# Single and paired edits in a nanobody designed against a RelE/StbE toxin

The target is a RelE/StbE replicon stabilization toxin from the PVC group of bacteria, possibly a single domain of the full protein. The site combines a helical surface with a neighbouring strand and loop near the N-terminus. The binder is a 118-residue nanobody, numbered sequentially along its chain rather than by an antibody scheme. All structures and outcomes are computed predictions, with no laboratory measurement behind them.

Target sequence: MIKKYNIEIKRSAEKEIKKLNKSELKRVLKKIDDLSTNPKGHDSIKLSNKNEYRVRVGKYRILYEILDQTFTIVVVKVGHRKNVYDF

Starting nanobody: QVQLQESGGGLVQAGGSLRLSCAASGYTKGIRVMGWYRQAPGKEREFVAAIYQNLYDEYADSVKGRFTISRDNAKNTVYLQMNSLKPEDTAVYYCAAFVGFTLSDAYWGQGTQVTVSS

Here is the predicted structure of the unmutated complex.
């Protein structure tokens, strides 16, 4: 049985997602959902200075944390690829 | 298991309004999409509206501008505000809940009748 992670989206990330147009928003949300069954796929990059991961969706990057004890993914930031690295 | 209970259906005159509600109970933690479908007699069930948490909504073309979907995540309840109702909106309205965007894992309510008289 494949483990399925719960998805939590921080309020700051929700605000970023709401700014996307509908097609981009749908693509980003679908990628977030896919993380629930594949949180560390080949397109995921672990950030060396933090317990965070990053994936790409078109022009955008999704930063998330994986909380293995509670089987929870916390989406921390969604933004244009060149802005996500600045936080 | 998730149980869905619709309410708010009934008989209304053309041009009138109704507000449907659907409460989800049971193991709801994985449900991110809730929505509404409808089925008129002799027709296939058709999409009406859906909402991903409270971030993203979609509507069938036939109801855009007249219907509004909203969701109270704390209550696991979705609402469909139906304005400017037409006889063509007459159908059984079904609440649906999905784990993500995958329709094959959907939960369905038993439906609530909406009848719009001319």
């Amino acid at each position: 049985m494949i483990k399925k992670y719960n998805i939590e989206i921080k309020r700051s990330a929700e605000k970023e997602i709401k700014k996307l147009n509908k097609s981009e928003l749908k693509r980003v949300l679908k990628k977030i959902d896919d993380l629930s069954t594949n949180p560390k796929g080949h397109d995921s990059i672990k950030l060396s200075n933090k317990n965070e991961y990053r994936v790409r969706v078109g022009k955008y990057r999704i930063l998330y944390e994986i909380l293995d004890q509670t089987f929870t993914i916390v989406v921390v930031k969604v933004g244009h690829r060149k802005n996500v690295y600045d936080f | 298991q998730v149980q869905l209970q619709e309410s708010g259906g009934g008989l209304v005159q053309a041009g009138g309004s109704l507000r449907l509600s659907c409460a989800a109970s049971g193991y709801t933690k994985g449900i991110r999409v809730m929505g509404w479908y409808r089925q008129a007699p002799g027709k296939e069930r058709e999409f009406v509206a859906a909402i991903y948490q409270n971030l993203y909504d979609e509507y069938a073309d036939s109801v855009k501008g007249r219907f509004t979907i909203s969701r109270d995540n704390a209550k696991n309840t979705v609402y469909l505000q139906m304005n400017s109702l037409k006889p063509e909106d007459t159908a059984v309205y079904y609440c649906a809940a999905f784990v993500g965007f995958t329709l094959s894992d959907a939960y369905w309510g038993q439906g609530t009748q909406v009848t719009v008289s001319s």

At the start, the binder's CDR2 lies along the target's helices between Glu14 and Leu29, while CDR1 reaches target Ile7 and Asp33, and CDR3 meets target Leu29 and Asp33. Each mutant is compared with the parent sequence, meaning the best design up to that point.

## 1. p.Asp57Gly

The edit p.Asp57Gly in CDR2 is predicted to diminish binding. Binder Asp57 holds target Lys22 through a salt bridge and a backbone hydrogen bond, whereas the mutant cannot be placed reliably on the target. Glycine removes the carboxylate and loosens the backbone, and either could disturb this contact. The parent sequence is kept.

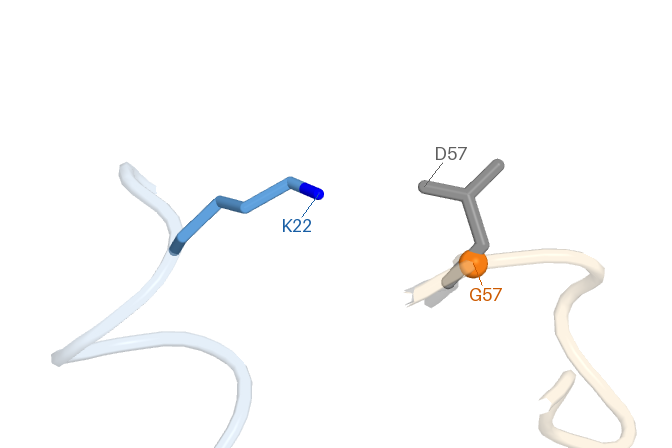
The edit p.Asp57Gly, overlaid on the parent pose beside target Lys22, with the old side chain gray, the new one orange and target residues blue. The close-ups each come from a single predicted structure, whose polar contacts are dashed; the description keeps to bonds found in a majority of the models.

## 2. p.Phe101Met

With p.Phe101Met in CDR3, the modelled interface deteriorates. Binder Phe101 rests against target Leu29 and Asp33, and the methionine mutant has no dependable binding mode. Methionine is also hydrophobic, so the loss suggests that this patch of helix prefers a broad, rigid ring to a flexible chain.

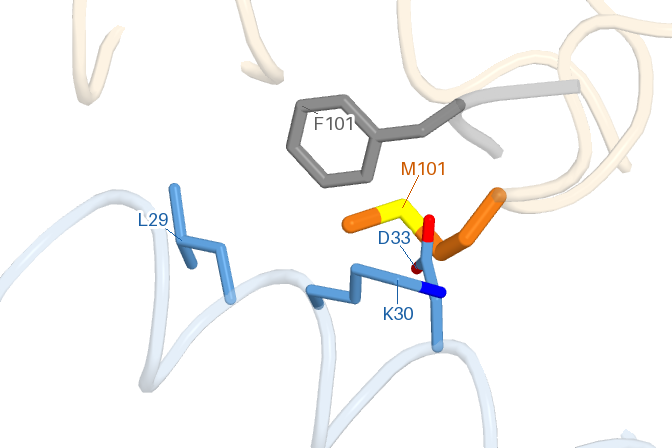
The edit p.Phe101Met, overlaid on the parent pose near target Leu29, Lys30 and Asp33.

## 3. p.Phe101Glu

At the same position, p.Phe101Glu gives a predicted loss. The ring's packing against target Leu29 and Asp33 gives way to an uncertain placement. A carboxylate is probably ill-suited to lying between a leucine and another acid, even with lysines nearby. Phe101 stays.

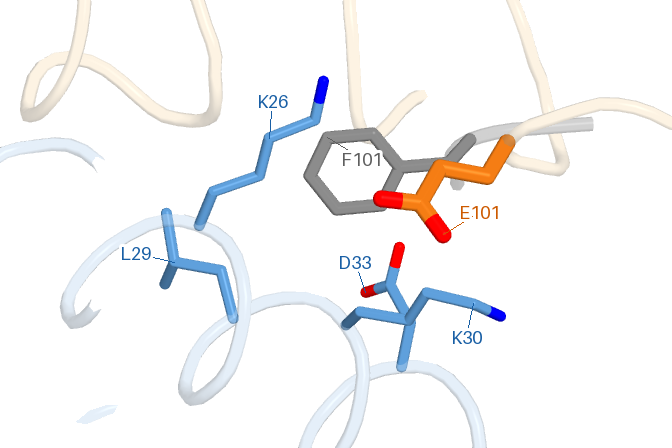
The edit p.Phe101Glu, overlaid on the parent pose near target Lys26, Leu29, Lys30 and Asp33.

## 4. p.Ala106Gly

The CDR3 edit p.Ala106Gly is predicted to be advantageous. Neither alanine nor glycine makes persistent contact with the target, so contacts do not explain the gain. Extra backbone freedom may help the loop settle. This mutant becomes the parent sequence.

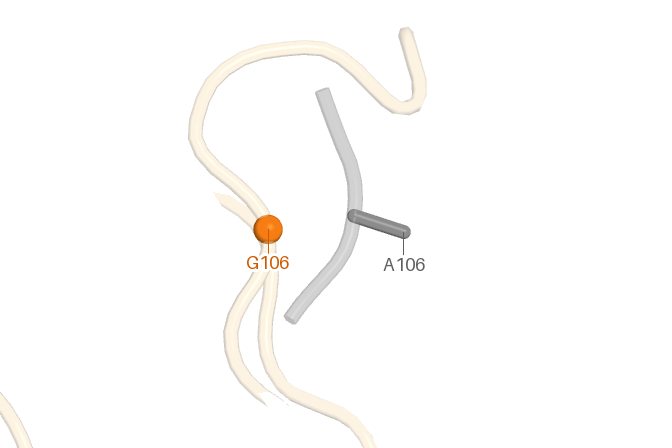
The edit p.Ala106Gly, with no target residue close enough to be drawn.

## 5. p.Val99Ala

Shortening a CDR3 side chain by p.Val99Ala is predicted to be tolerated, with essentially no change. Valine only grazes target Lys4, and alanine only grazes target Asp33, so little packing seems to be at stake. The edit is not carried forward.

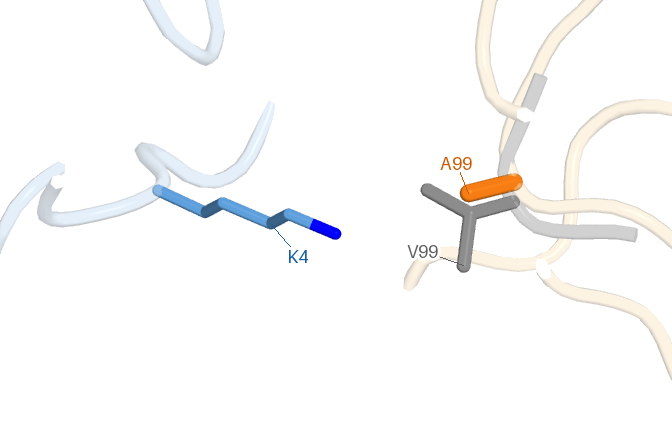
The edit p.Val99Ala beside target Lys4.

## 6. p.Glu58Ser

In CDR2, p.Glu58Ser produces a large predicted loss. Binder Glu58 forms a salt bridge with target Lys26, and the serine mutant finds no convincing position on the target. Serine is short and neutral, so it probably lacks both the reach and the charge to engage that lysine. Glu58 is retained.

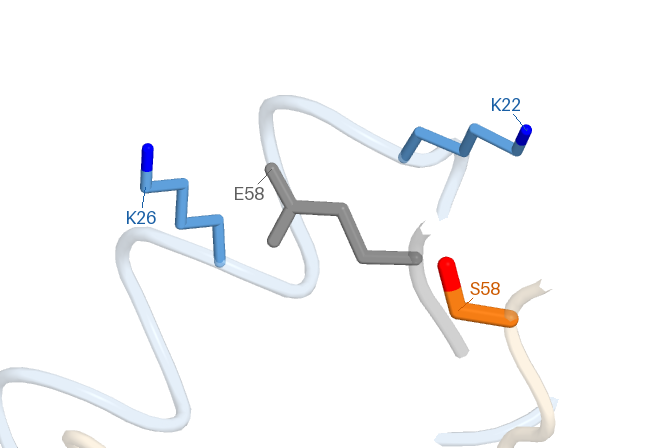
The edit p.Glu58Ser near target Lys22 and Lys26.

## 7. p.Leu55Ile and p.Phe101His

Together, p.Leu55Ile in CDR2 and p.Phe101His in CDR3 are predicted to impair binding severely. In the parent sequence, Leu55 lies against target Glu14, Lys18 and Leu29, while Phe101 contacts target Leu29 and Lys30 and makes a backbone hydrogen bond to Asp33. The mutant's placement is unreliable. Isoleucine branches closer to the backbone, and histidine is smaller and more polar than phenylalanine. Either could spoil the fit, and both are discarded.

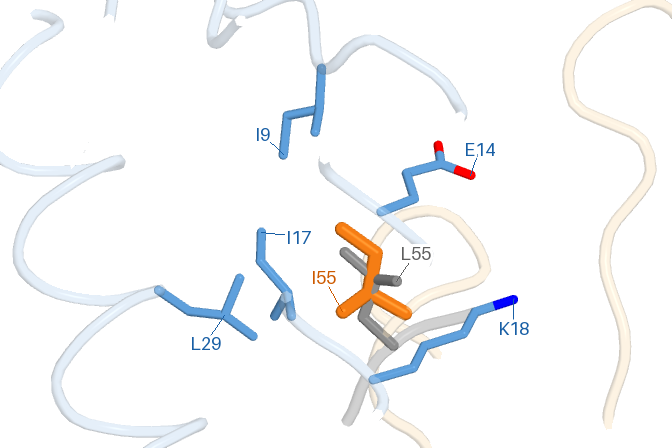
The edit p.Leu55Ile among target Ile9, Glu14, Ile17, Lys18 and Leu29.

## 8. p.Glu58Gln and p.Phe101His

When p.Glu58Gln accompanies p.Phe101His, the modelled interface deteriorates sharply. No trustworthy arrangement replaces the Glu58 salt bridge to target Lys26 or the Phe101 contacts with target Leu29, Lys30 and Asp33. Glutamine keeps glutamate's length but not its charge, which fits a need for an acid at position 58. Histidine could equally be responsible, however, and neither edit is kept.

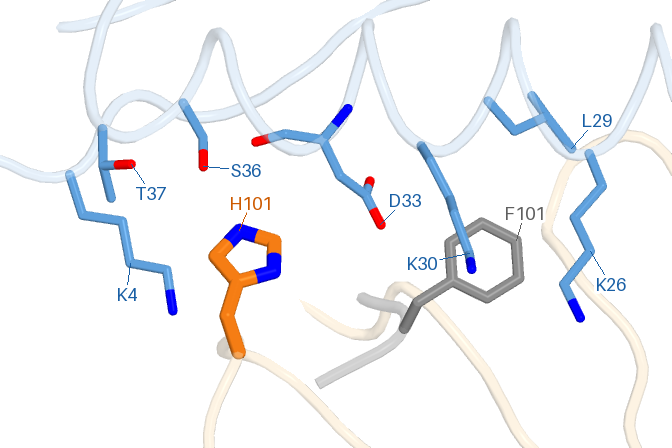
The edit p.Phe101His, overlaid on the parent pose near target residues including Leu29, Lys30 and Asp33.

## 9. p.Asp57Glu

The edit p.Asp57Glu is predicted to be highly damaging. Aspartate's salt bridge and backbone hydrogen bond to target Lys22 give way to an ill-defined complex, although the charge is preserved. Taken with the glycine mutant, this suggests that aspartate's exact length, or its influence on CDR2 shape, matters. Asp57 remains.

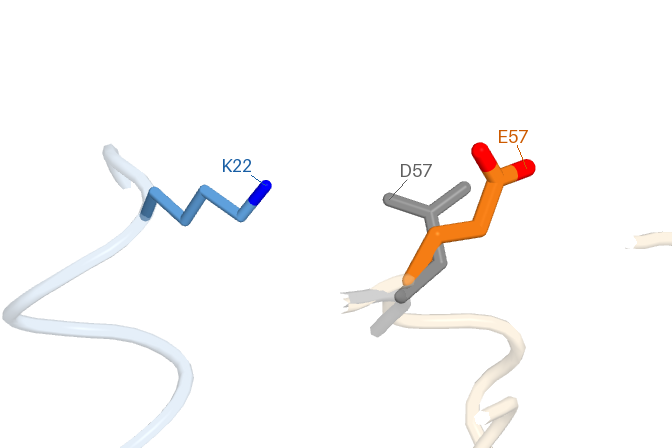
The edit p.Asp57Glu, overlaid on the parent pose beside target Lys22.

## 10. p.Tyr56Met

A predicted loss follows p.Tyr56Met in CDR2. Tyrosine spans target Lys22, Leu25, Lys26 and Leu29, and methionine keeps these contacts except Lys22. Binder Tyr52 also loses its hydrogen bond and packing with target Asp33. The narrower side chain may support CDR2 less well against the helix. The parent sequence stands.

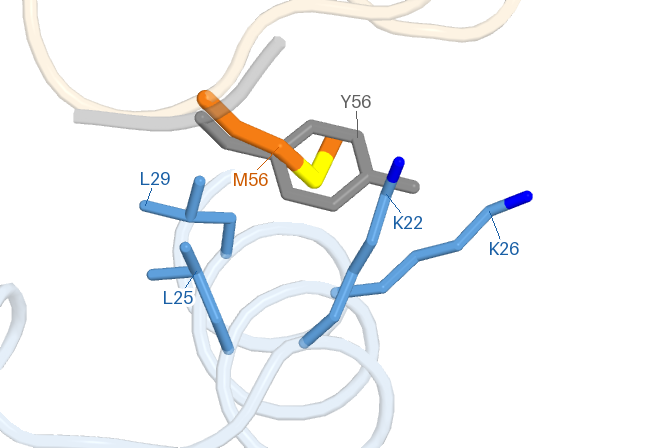
The edit p.Tyr56Met against target Lys22, Leu25, Lys26 and Leu29.

## 11. p.Gly100Thr

The CDR3 edit p.Gly100Thr is predicted to boost binding greatly. Glycine only brushes target Asp33, and threonine makes similarly faint contact with Lys4 and Asp33. The larger changes lie elsewhere. In CDR1, Tyr27 gains a hydrogen bond to target Asn6, and Arg32 gains hydrogen bonds to target Ser36 and the Tyr5 backbone. Meanwhile, binder Tyr52 gives up its hold on target Leu29 and Asp33.

Threonine restricts the backbone more than glycine does, and may reseat the nanobody so that CDR1 meets the target's N-terminal segment. The edit joins p.Ala106Gly in the parent sequence.

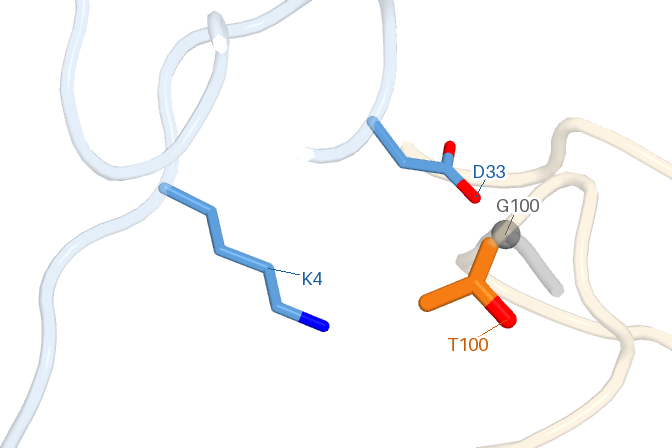
The edit p.Gly100Thr near target Lys4 and Asp33.

## 12. p.Leu55Pro

Introducing p.Leu55Pro into CDR2 is predicted to diminish binding greatly. Binder Leu55 now nestles against target Glu14 and Ile17, whereas the proline mutant has no well-defined position. Proline shortens the hydrophobic reach and constrains the backbone, and either could displace the loop. Leucine is kept.

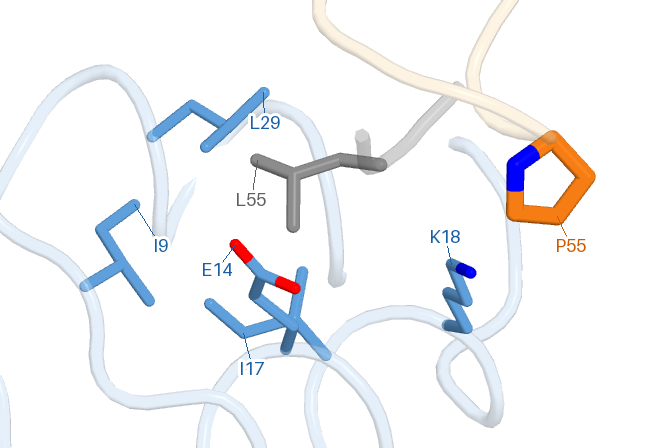
The edit p.Leu55Pro, overlaid on the parent pose near target Ile9, Glu14, Ile17, Lys18 and Leu29.

## 13. p.Arg32Ala and p.Gln53Leu

Combining p.Arg32Ala in CDR1 with p.Gln53Leu in CDR2 is predicted to impair binding. Arginine forms a salt bridge with target Asp33 and hydrogen bonds to Ser36 and the Tyr5 backbone, while alanine makes no lasting contact. Position 53 only skims target Ile9 with either side chain.

Binder Val99 and Thr100 gain contacts with target Lys4 and Asp33, respectively, but Asp105 loses its salt bridge to target Lys4, and Tyr56 leaves target Lys22. Loss of the arginine's polar network is the likelier cause, although it is not tested alone. Both edits are dropped.

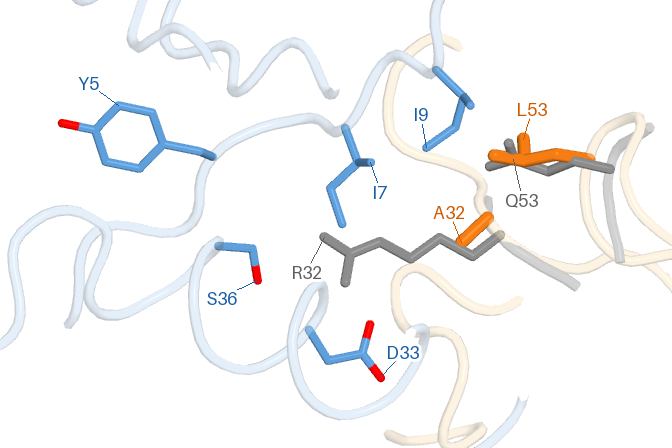
The edits p.Arg32Ala and p.Gln53Leu near target Tyr5, Ile7, Ile9, Asp33 and Ser36.

## 14. p.Tyr52Ser and p.Thr102Ser

The pairing of p.Tyr52Ser in CDR2 with p.Thr102Ser in CDR3 brings a large predicted loss. Tyr52 has only marginal contact with target Leu29, while Thr102 lies against target Lys30 and bonds to Asp33 through backbone and side-chain hydrogen bonds. The mutant cannot be positioned with confidence. Serine at 102 retains a hydroxyl but loses a methyl, and serine at 52 removes a ring that may brace the loops. The effects cannot be separated, and neither edit is adopted.

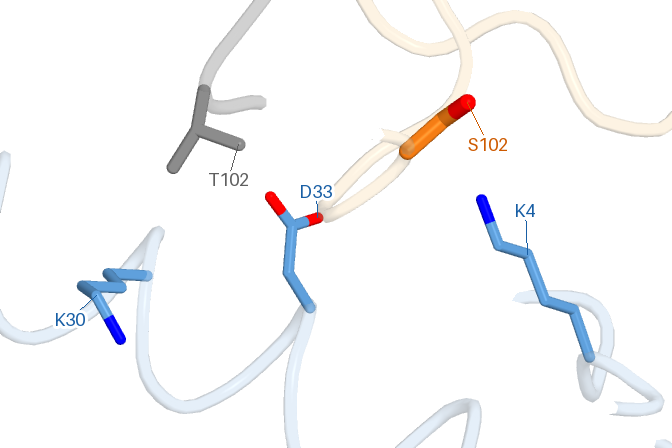
The edit p.Thr102Ser, overlaid on the parent pose near target Lys4, Lys30 and Asp33.

## 15. p.Asn54Tyr and p.Tyr56Phe

With p.Asn54Tyr and p.Tyr56Phe, both in CDR2, the modelled interface deteriorates markedly. Asn54 makes a backbone hydrogen bond to target Lys18, whereas tyrosine there only grazes Glu14 and Lys18. At position 56, packing shifts from target Lys22 and Leu25 to Leu25 and Leu29. A bulky residue at 54 may distort the turn, or the missing hydroxyl at 56 may alter how the ring sits. The parent sequence is unchanged.

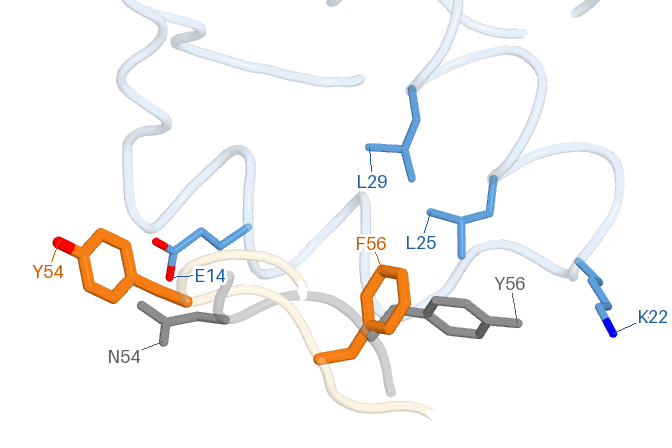
The edits p.Tyr56Phe and p.Asn54Tyr near target Glu14, Lys22, Leu25 and Leu29.

## 16. p.Thr102Asp and p.Asp105Glu

The CDR3 edits p.Thr102Asp and p.Asp105Glu together are predicted to improve binding. Where threonine simply rests on target Lys30, aspartate forms a salt bridge. It keeps the backbone hydrogen bond to target Asp33, but trades the side-chain hydrogen bond for a close approach of like charges. Glu105 preserves the salt bridge from Asp105 to target Lys4, and binder Tyr56 loses contact with target Lys22.

The new charge pair may outweigh the repulsion, though the longer acid at 105 could also contribute. Both edits are carried forward.

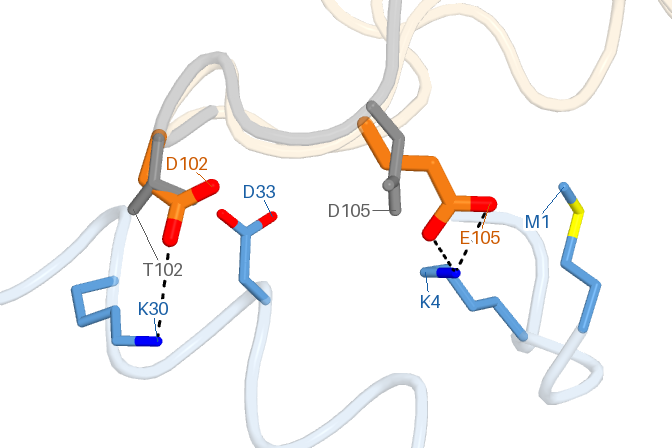
The edits p.Thr102Asp and p.Asp105Glu near target Met1, Lys4, Lys30 and Asp33.

## The resulting design

The best design carries p.Gly100Thr, p.Thr102Asp, p.Asp105Glu and p.Ala106Gly, all in CDR3. Its interface is modelled with confidence and represents a large predicted gain over the start.

Final nanobody: QVQLQESGGGLVQAGGSLRLSCAASGYTKGIRVMGWYRQAPGKEREFVAAIYQNLYDEYADSVKGRFTISRDNAKNTVYLQMNSLKPEDTAVYYCAAFVTFDLSEGYWGQGTQVTVSS

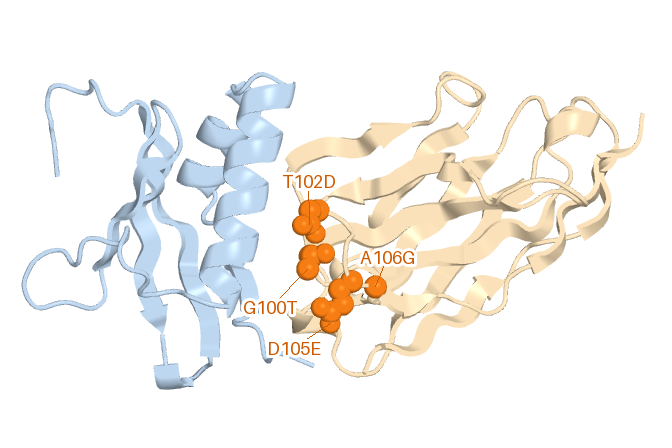
The final complex, with the target pale blue, the binder pale orange and side chains that differ from the start as orange spheres.

## What the predictions favor

The predictions favor hydrophobic side chains of particular shapes: binder Phe101 on target Leu29, Ile32 and Asp33, Leu55 on target Ile9, Glu14 and Ile17, and Tyr56 on target Leu25. Polar contacts surround them. Binder Arg32 links target Asp33, Ser36 and the Tyr5 backbone, Tyr27 bonds to target Asn6, and Asn54 makes a backbone hydrogen bond to target Lys18.

Acids appear to suit the target's lysines, with binder Asp102 facing Lys30 and Glu105 facing Lys4. Binder Asp57 and Glu58 are also worth preserving: their earlier salt bridges to target Lys22 and Lys26 are not among the final contacts, but every mutant that replaces them is predicted to bind less well. Within CDR3, threonine at 100 and glycine at 106 are favored, probably through loop shape.

The predictions argue against flexible or charged replacements for Phe101, proline at 55, methionine at 56 and serine at 58. Even a conservative swap, such as glutamate for Asp57, can carry a large predicted cost against this target.